# Changes to a minibinder against PTS sugar transporter subunit IIB

The target was PTS sugar transporter subunit IIB from Lactobacillales.

Target sequence: MIKIRLICAMGMSTSMVVQKMREAADQLGLKADIAAQSETAFEEQGETVDLLLLGPQIGHLLAPLQERYRDAGFPIAVIDLMDYGMLNGEKILKDGLALIEEAK

Starting binder sequence: SREEVEAGKRAFRRLLRELGLSPREARRFLRELKEFIEEVEDELTEEERRALREQHEIRKEVVEEIEREQ

This is the structural model for those sequences.
Amino acid sequence: MIKIRLICAMGMSTSMVVQKMREAADQLGLKADIAAQSETAFEEQGETVDLLLLGPQIGHLLAPLQERYRDAGFPIAVIDLMDYGMLNGEKILKDGLALIEEAK
Amino acid sequence: SREEVEAGKRAFRRLLRELGLSPREARRFLRELKEFIEEVEDELTEEERRALREQHEIRKEVVEEIEREQ
């Protein structure tokens, strides 16, 4: 099961992106655990994941998070502005899967 | 085109149902997306801005339709 977490500025937009990504995973026959969390909740859980995605509004956190988790082995990326605004969960998921594969 | 608009409306209506959102919650989503579009406009091409605004109008029409049904 592939585990993906999104850290976003919050709101209904994030829920919609997650739902669209889940739908895309289902259509691919992929078992994936996709959910959004606050940065604080993600850090407190000490959770290992296969991919961490950042909403475009918090793209400035990319470098600090990459440094914090440099030994953890999972990729961190910022969601593309157009994909987020269009709620293009399929492209977000497929791009994320490519990053997971590249990290292997 | 008219068929693409109607397909977009159906898709968004389905999404609102799957998430169980009220019209009030859907309006909050529309405000969030409008604010997002405004915030990132300078980082986008004119074609990208137009696509996002067109999508926003489609979503807005869906919410208005749902509100009239209630």
């Amino acid at each position: 099961m592939i585990k993906i977490r999104l850290i976003c500025a919050m709101g209904m937009s994030t829920s919609m992106v997650v739902q669209k990504m889940r739908e895309a995973a289902d259509q691919l026959g992929l078992k994936a655990d996709i959910a959004a969390q606050s940065e604080t909740a993600f850090e407190e859980q000490g959770e290992t994941v296969d991919l961490l995605l950042l909403g475009p509004q918090i793209g400035h956190l990319l470098a600090p998070l990459q440094e914090r988790y440099r030994d953890a082995g999972f990729p961190i990326a910022v969601i593309d502005l157009m994909d987020y605004g269009m709620l293009n969960g399929e492209k977000i998921l497929k791009d994320g899967l490519a990053l997971i594969e590249e990290a292997k | 085109s008219r068929e693409e608009v109607e397909a977009g409306k159906r898709a968004f209506r389905r999404l609102l149902r799957e998430l169980g959102l009220s019209p009030r919650e859907a309006r909050r989503f529309l405000r969030e997306l409008k604010e997002f579009i405004e915030e990132v406009e300078d980082e986008l091409t004119e074609e990208e801005r137009r696509a996002l605004r067109e999508q926003h109008e489609i979503r807005k029409e869906v919410v208005e339709e749902i509100e009239r049904e209630q």

Every structure and every effect on binding described here was computed rather than measured.

1. Relative to the starting design, G8S+Q55M gave a better predicted binder and became the template. Met55, on binder helix 3, lay against target Met86 as the glutamine had, perhaps offering a better nonpolar match. Position 8 had no stable contact before or after, though neither change was tested alone. Binder Leu33 gained target Tyr84 and Gly85, while binder Glu32 lost target Gly11 and Met12.

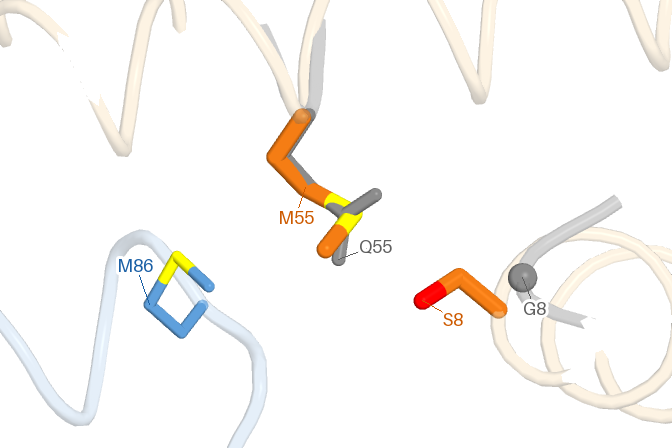
Q55M+G8S with target Met86, showing old side chains in gray, new ones in orange and target residues in blue. The close-ups each come from a single predicted structure, whose polar contacts are dashed; only those that persist from model to model count as bonds in the text.

2. Mutant L15I+F29N+L33V+E48R behaved in the model as a severely compromised binder. Phe29, on binder helix 2, had covered target Met12, Ser13, Met16 and Leu87; asparagine kept Met16 and hydrogen-bonded to Ser13. Binder Ile15 lost target Met16 and Gln19, and binder Val33 lost target Tyr84. The missing nonpolar contact probably outweighed a new salt bridge from Arg48 to target Asp80.

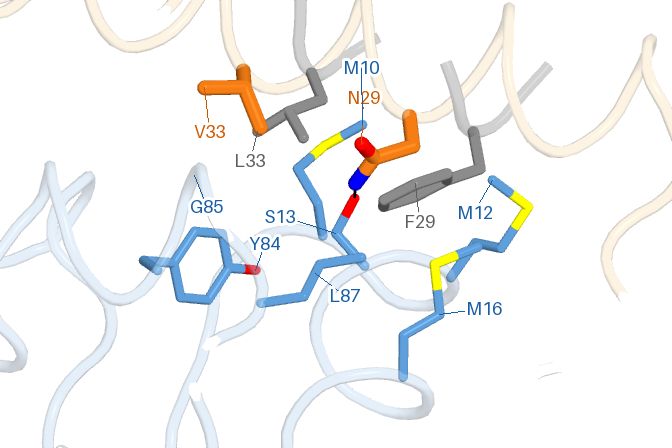
F29N+L33V with target Met12, Ser13, Met16, Tyr84 and Gly85.

3. By the model's reckoning, L21F+R27F+E32Q bound more strongly than the template, and it was carried forward. In a binder loop, Phe21 reached target Met12 and Met16, where leucine had reached only Met12. Aromatic rings sit well against methionine, so this plausibly contributed. Binder position 27 stayed out of contact, and Gln32 only grazed target Met10 and Met12, where glutamate had rested on Met10.

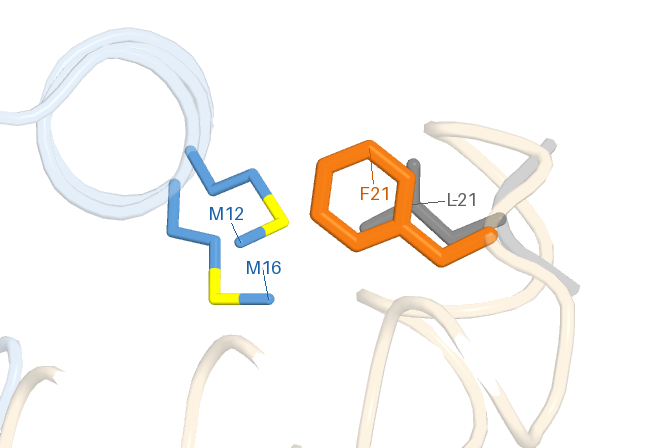
L21F with target Met12 and Met16.

4. Relative to the template, L19Y+F36Y+R59V made a far poorer predicted binder. The mutant could not be placed reliably, so its contacts were unknown. Binder Leu19 had met target Ser15, Met16 and Gln19, and binder Phe36 target Pro56, Gln57 and Leu81; tyrosines may have crowded either site. Valine could not supply Arg59's side-chain hydrogen bonds to the target backbone at Gly85 and Met86.

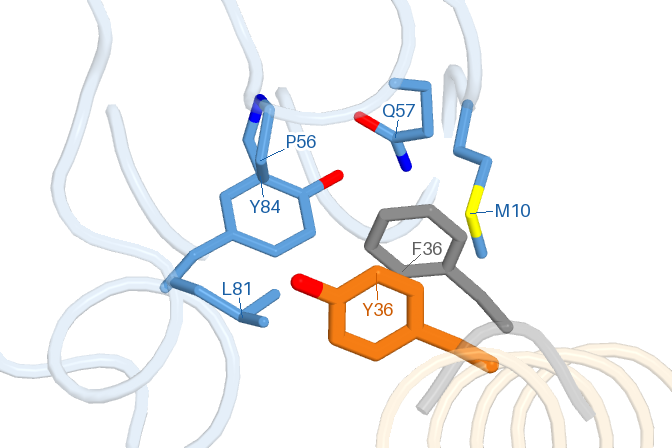
F36Y laid onto the template's pose, with target Pro56, Gln57, Leu81 and Tyr84.

5. Mutant R14S+L52M+M55W+R59Y was predicted to be badly compromised. Ser14 gave up arginine's salt bridge to target Glu23, and Tyr59 kept the backbone hydrogen bond to target Met86 but not to Gly85. Met52 lost leucine's contact with target Met86, which Trp55 still touched. The polar losses were a plausible, though unisolated, cause.

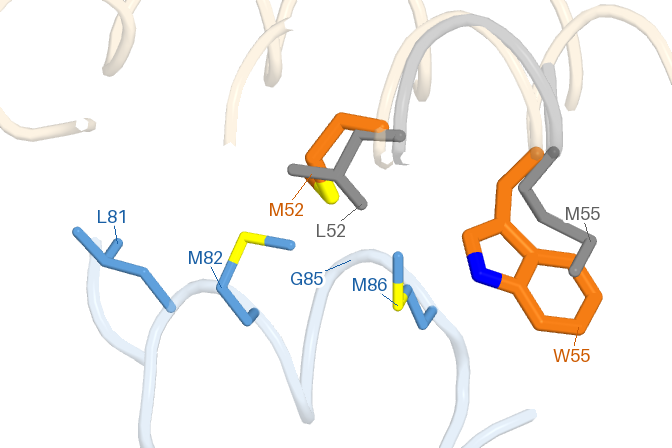
L52M+M55W with target Met82, Gly85 and Met86.

6. The model judged L15V+L19D+F29D+R59L much weaker than the template. The binder shifted, with Asp19 hydrogen-bonding to target Ser15 and Asp29 to the target backbone from Gly11 to Ser13. Both positions lost target Met16, however, and Leu59 lacked arginine's hydrogen bonds. The new polar contacts probably could not repay the cost of putting charges on a methionine-rich surface.

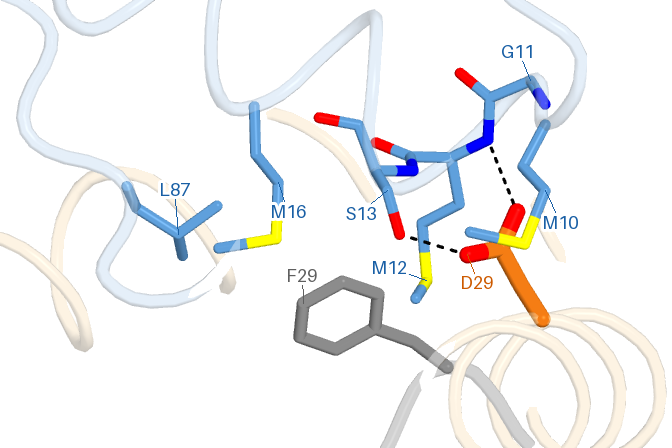
F29D with target Gly11, Met12, Ser13 and Met16.

7. Compared with the template, L33I+L44F gave a far poorer computed binder. Ile33 kept target Tyr84 but lost Gly85, Phe44 added target Met82 to Leu81, and binder Ile37 left target Leu81. These modest differences did not explain so large a drop.

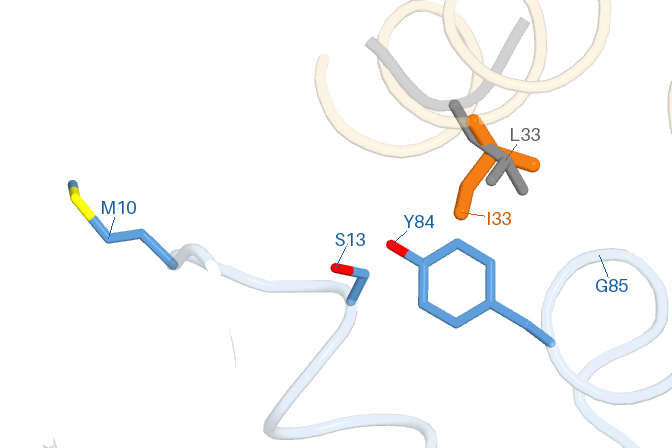
L33I with target Tyr84 and Gly85.

8. Mutant F12Y+V40F behaved as a greatly impaired binder in the prediction. Tyr12 met target Met16 as phenylalanine had, while Phe40 only skimmed target Leu81, against which valine had sat. Binder Glu18 also lost its hydrogen bond to target Gln19. Either the added hydroxyl or the bulkier residue at 40 may have fitted poorly.

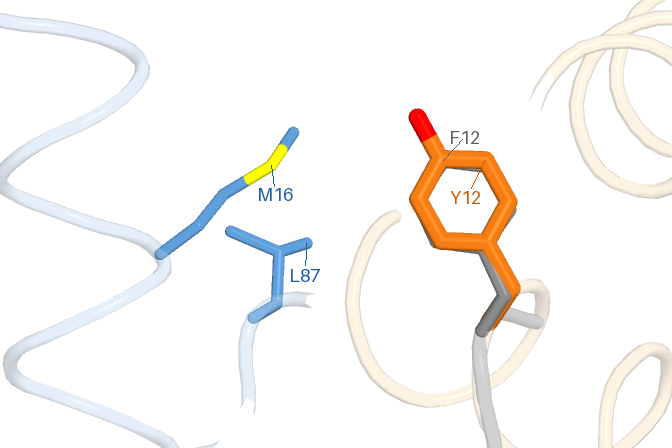
F12Y with target Met16 and Leu87.

9. By the model's reckoning, E6R+P23L+Q32E+L33D was a stronger binder, and it became the template. The restored Glu32 lay against target Met10 and Met12 and hydrogen-bonded to the Met12 and Ser13 backbone and the Ser13 side chain. A carboxylate suits the free amides at the start of a target helix, which may explain the gain. Asp33 shed most of leucine's contact with target Tyr84 and Gly85, while binder positions 6 and 23 had no lasting contacts.

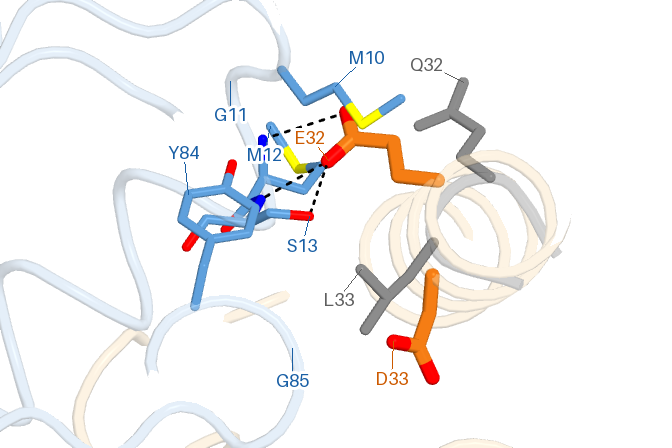
Q32E+L33D with target Met10, Met12, Ser13, Tyr84 and Gly85.

10. Relative to the new template, L19Q+E32D+R59Y made a much poorer predicted binder. Binder Gln19 touched only target Gln19, losing Ser15 and Met16. The shorter Asp32 kept just the backbone bond to target Met12, and Tyr59 again missed target Gly85. All three losses could have contributed.

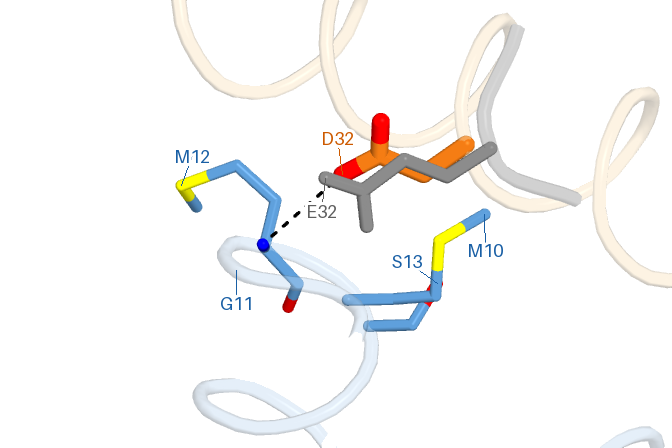
E32D with target Met10, Gly11, Met12 and Ser13.

11. Mutant L44F+E48D came out of the calculation as a compromised binder. Phe44 still touched target Leu81 and Met82, and Asp48 still touched target Met82, so the contacts offered no explanation.

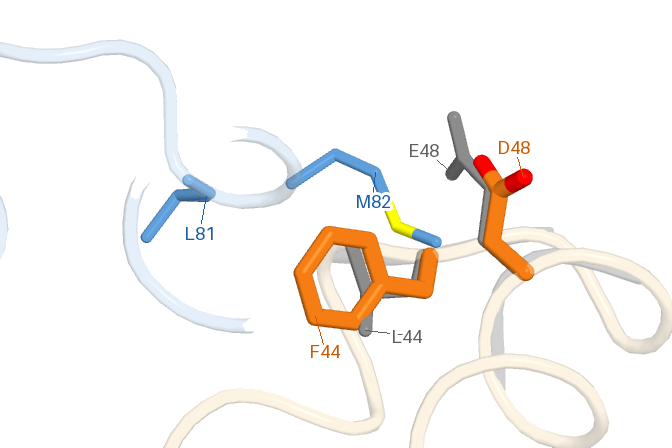
L44F+E48D with target Leu81 and Met82.

12. The model rated E32I+E48F far weaker than the template. No dependable complex emerged. Isoleucine could not reproduce Glu32's hydrogen bonds to target Met12 and Ser13, a likely cost, although replacing binder Glu48 beside target Met82 may also have mattered.

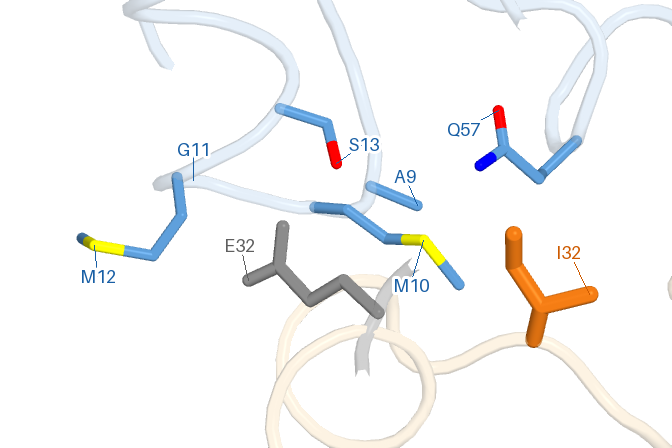
E32I laid onto the template's pose, with target Met10, Met12 and Ser13.

13. Against the template, R14H+F29Y+L44F+M55L gave a far poorer predicted binder. Its position on the target was uncertain. The changes removed the arginine paired with target Glu23 and added a hydroxyl to the ring lying against target Met12, Ser13 and Met16. Either might have hurt, as might the changes beside target Leu81, Met82 and Met86.

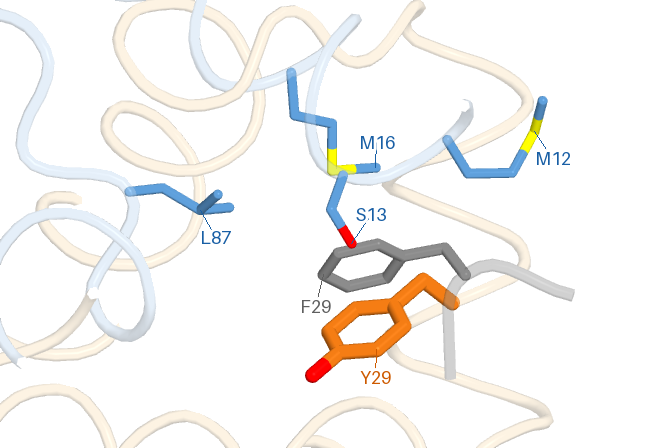
F29Y laid onto the template's pose, with target Met12, Ser13 and Met16.

14. Mutant E32D+M55V behaved in the model as an impaired binder. Val55 stayed against target Met86, but Asp32 lost glutamate's hydrogen bonds and merely brushed target Met12. The same charge on a chain one methylene shorter apparently could not reach as well.

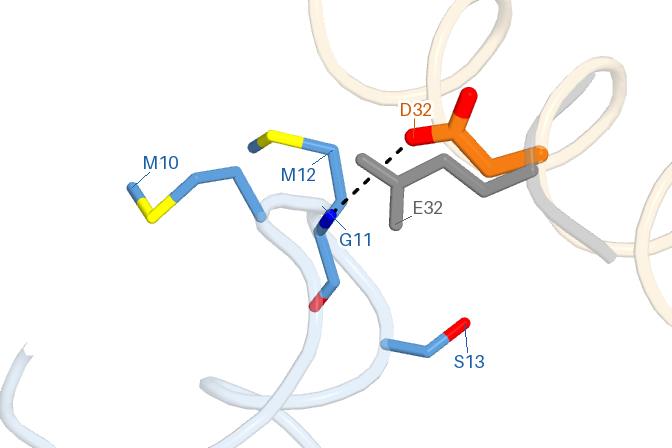
E32D with the target stretch from Met10 to Ser13.

15. By the model's estimate, E32D+L52A bound much more weakly than the template. Asp32 again made no hydrogen bonds to the target. Binder Leu52 had covered target Met82, Gly85 and Met86, whereas alanine scarcely reached Met86. The larger fall than in the preceding mutant suggested that bulk at 52 mattered.

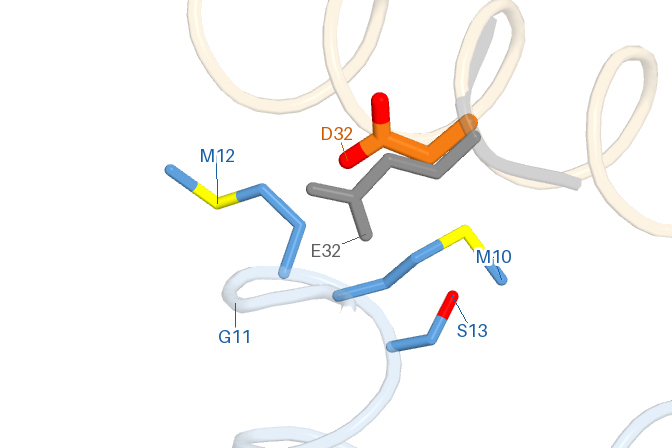
E32D with target Met10, Met12 and Ser13.

16. Relative to the template, R14Q+D33G+F36L made a poorer computed binder. Leu36 kept target Gln57, Leu81 and Tyr84 but lost the ring's contacts with Pro56 and Gly85, and Gln14 lost the salt bridge to target Glu23. Both seemed likelier causes than Gly33, which gave up only a faint contact with target Gly85.

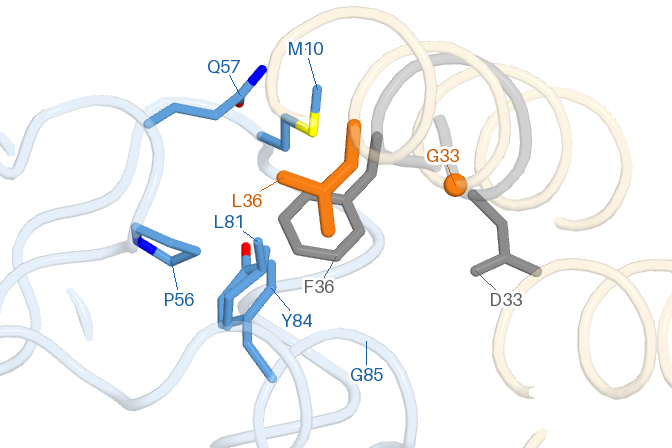
F36L+D33G with target Pro56, Gln57, Leu81, Tyr84 and Gly85.

17. Mutant R14E+E18Q+R28M+F29L was predicted to be a compromised binder. Gln18 removed a negative charge near target Glu23, but Glu14 broke the salt bridge to it, perhaps cancelling any benefit. Leu29 retained phenylalanine's target partners, while Met28 touched target Met12 more lightly than arginine had. Binder Arg59 also lost its bond to the target Met86 backbone.

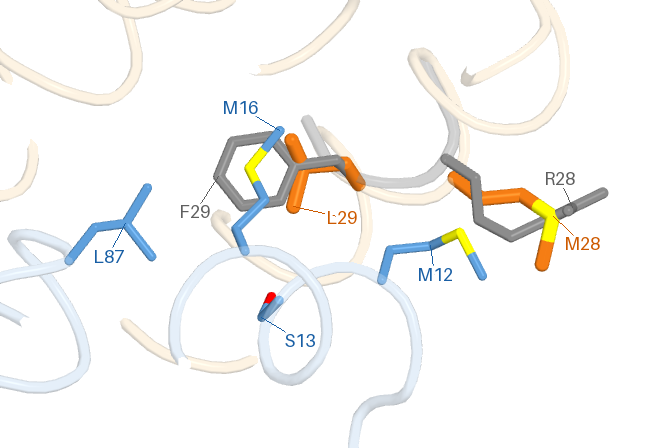
F29L+R28M with target Met12, Ser13 and Met16.

18. The model found L19S+E32L far weaker than the template. Ser19 traded leucine's packing against target Ser15, Met16 and Gln19 for a hydrogen bond to the last of these, and Leu32 held no lasting target contact. A polar residue at a greasy site and a greasy one at a polar site were probably both costly.

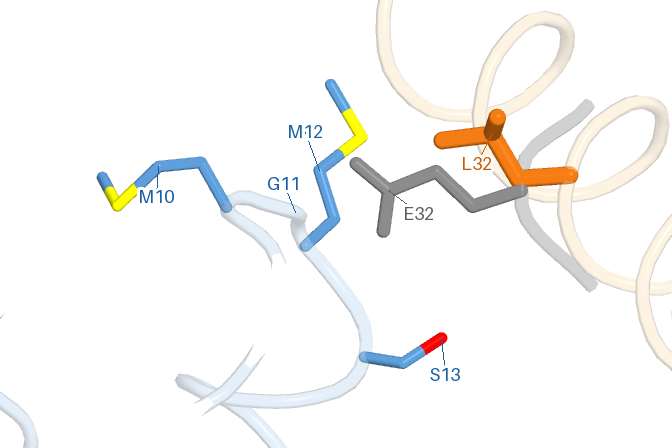
E32L with target Met10, Gly11, Met12 and Ser13.

19. Compared with the template, E18S+L19T+F36A+E48F gave a much poorer predicted binder. It could not be docked with confidence. Alanine removed the ring spanning target Pro56, Gln57, Leu81, Tyr84 and Gly85, and threonine replaced the leucine beside target Met16. That lost surface was a likely cause, though inseparable from the changes at binder positions 18 and 48.

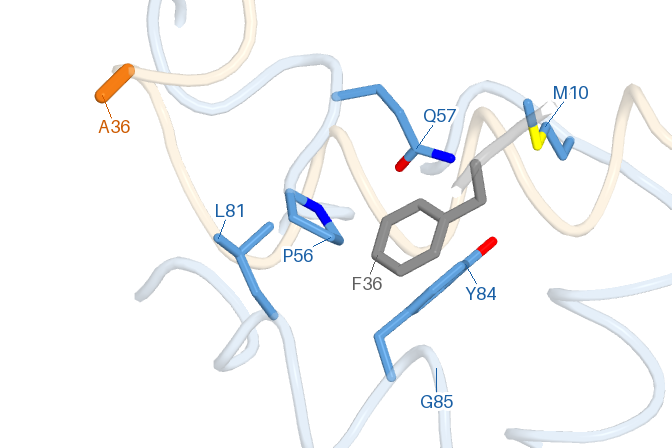
F36A laid onto the template's pose, with target Pro56, Gln57, Leu81, Tyr84 and Gly85.

The best design was mutant 9, which carried E6R+G8S+L21F+P23L+R27F+L33D+Q55M relative to the start. It was predicted to bind far better than the starting design, with a confidently modelled interface.

Final binder sequence: SREEVRASKRAFRRLLRELGFSLREAFRFLREDKEFIEEVEDELTEEERRALREMHEIRKEVVEEIEREQ

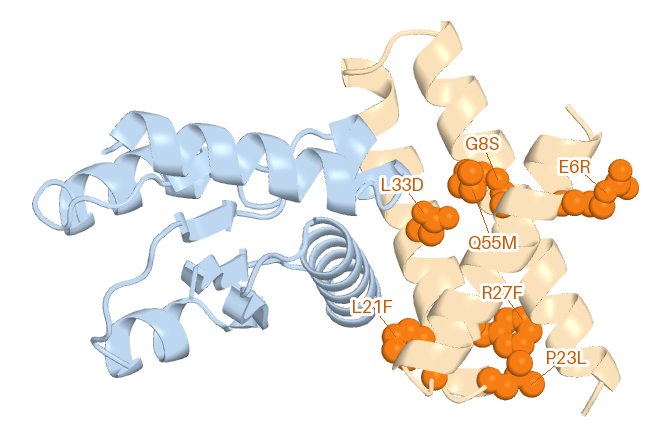
The final complex, with the target pale blue, the binder pale orange and side chains that differ from the start as orange spheres.

The predictions favored nonpolar cover for two methionine-rich target patches. Binder Phe12, Leu15, Leu19, Phe21 and Phe29 covered the region of target Met12 and Met16. Binder Phe36, Val40, Leu44, Leu52 and Met55 covered the target stretch from Leu81 to Met86. The favored polar anchors were binder Glu32, long enough to bond to target Met12 and Ser13, binder Arg59 at the backbone of target Gly85 and Met86, and binder Arg14 opposite target Glu23.

The predictions disfavored mutants with polar residues at binder positions 19 or 29, smaller side chains at 36 or 52, tyrosine in place of an interface phenylalanine, or phenylalanine at 40, 44 or 48. They also went against aspartate or aliphatic residues at 32 and the loss of either anchoring arginine. Because every mutant combined several changes, each of these preferences remains an inference.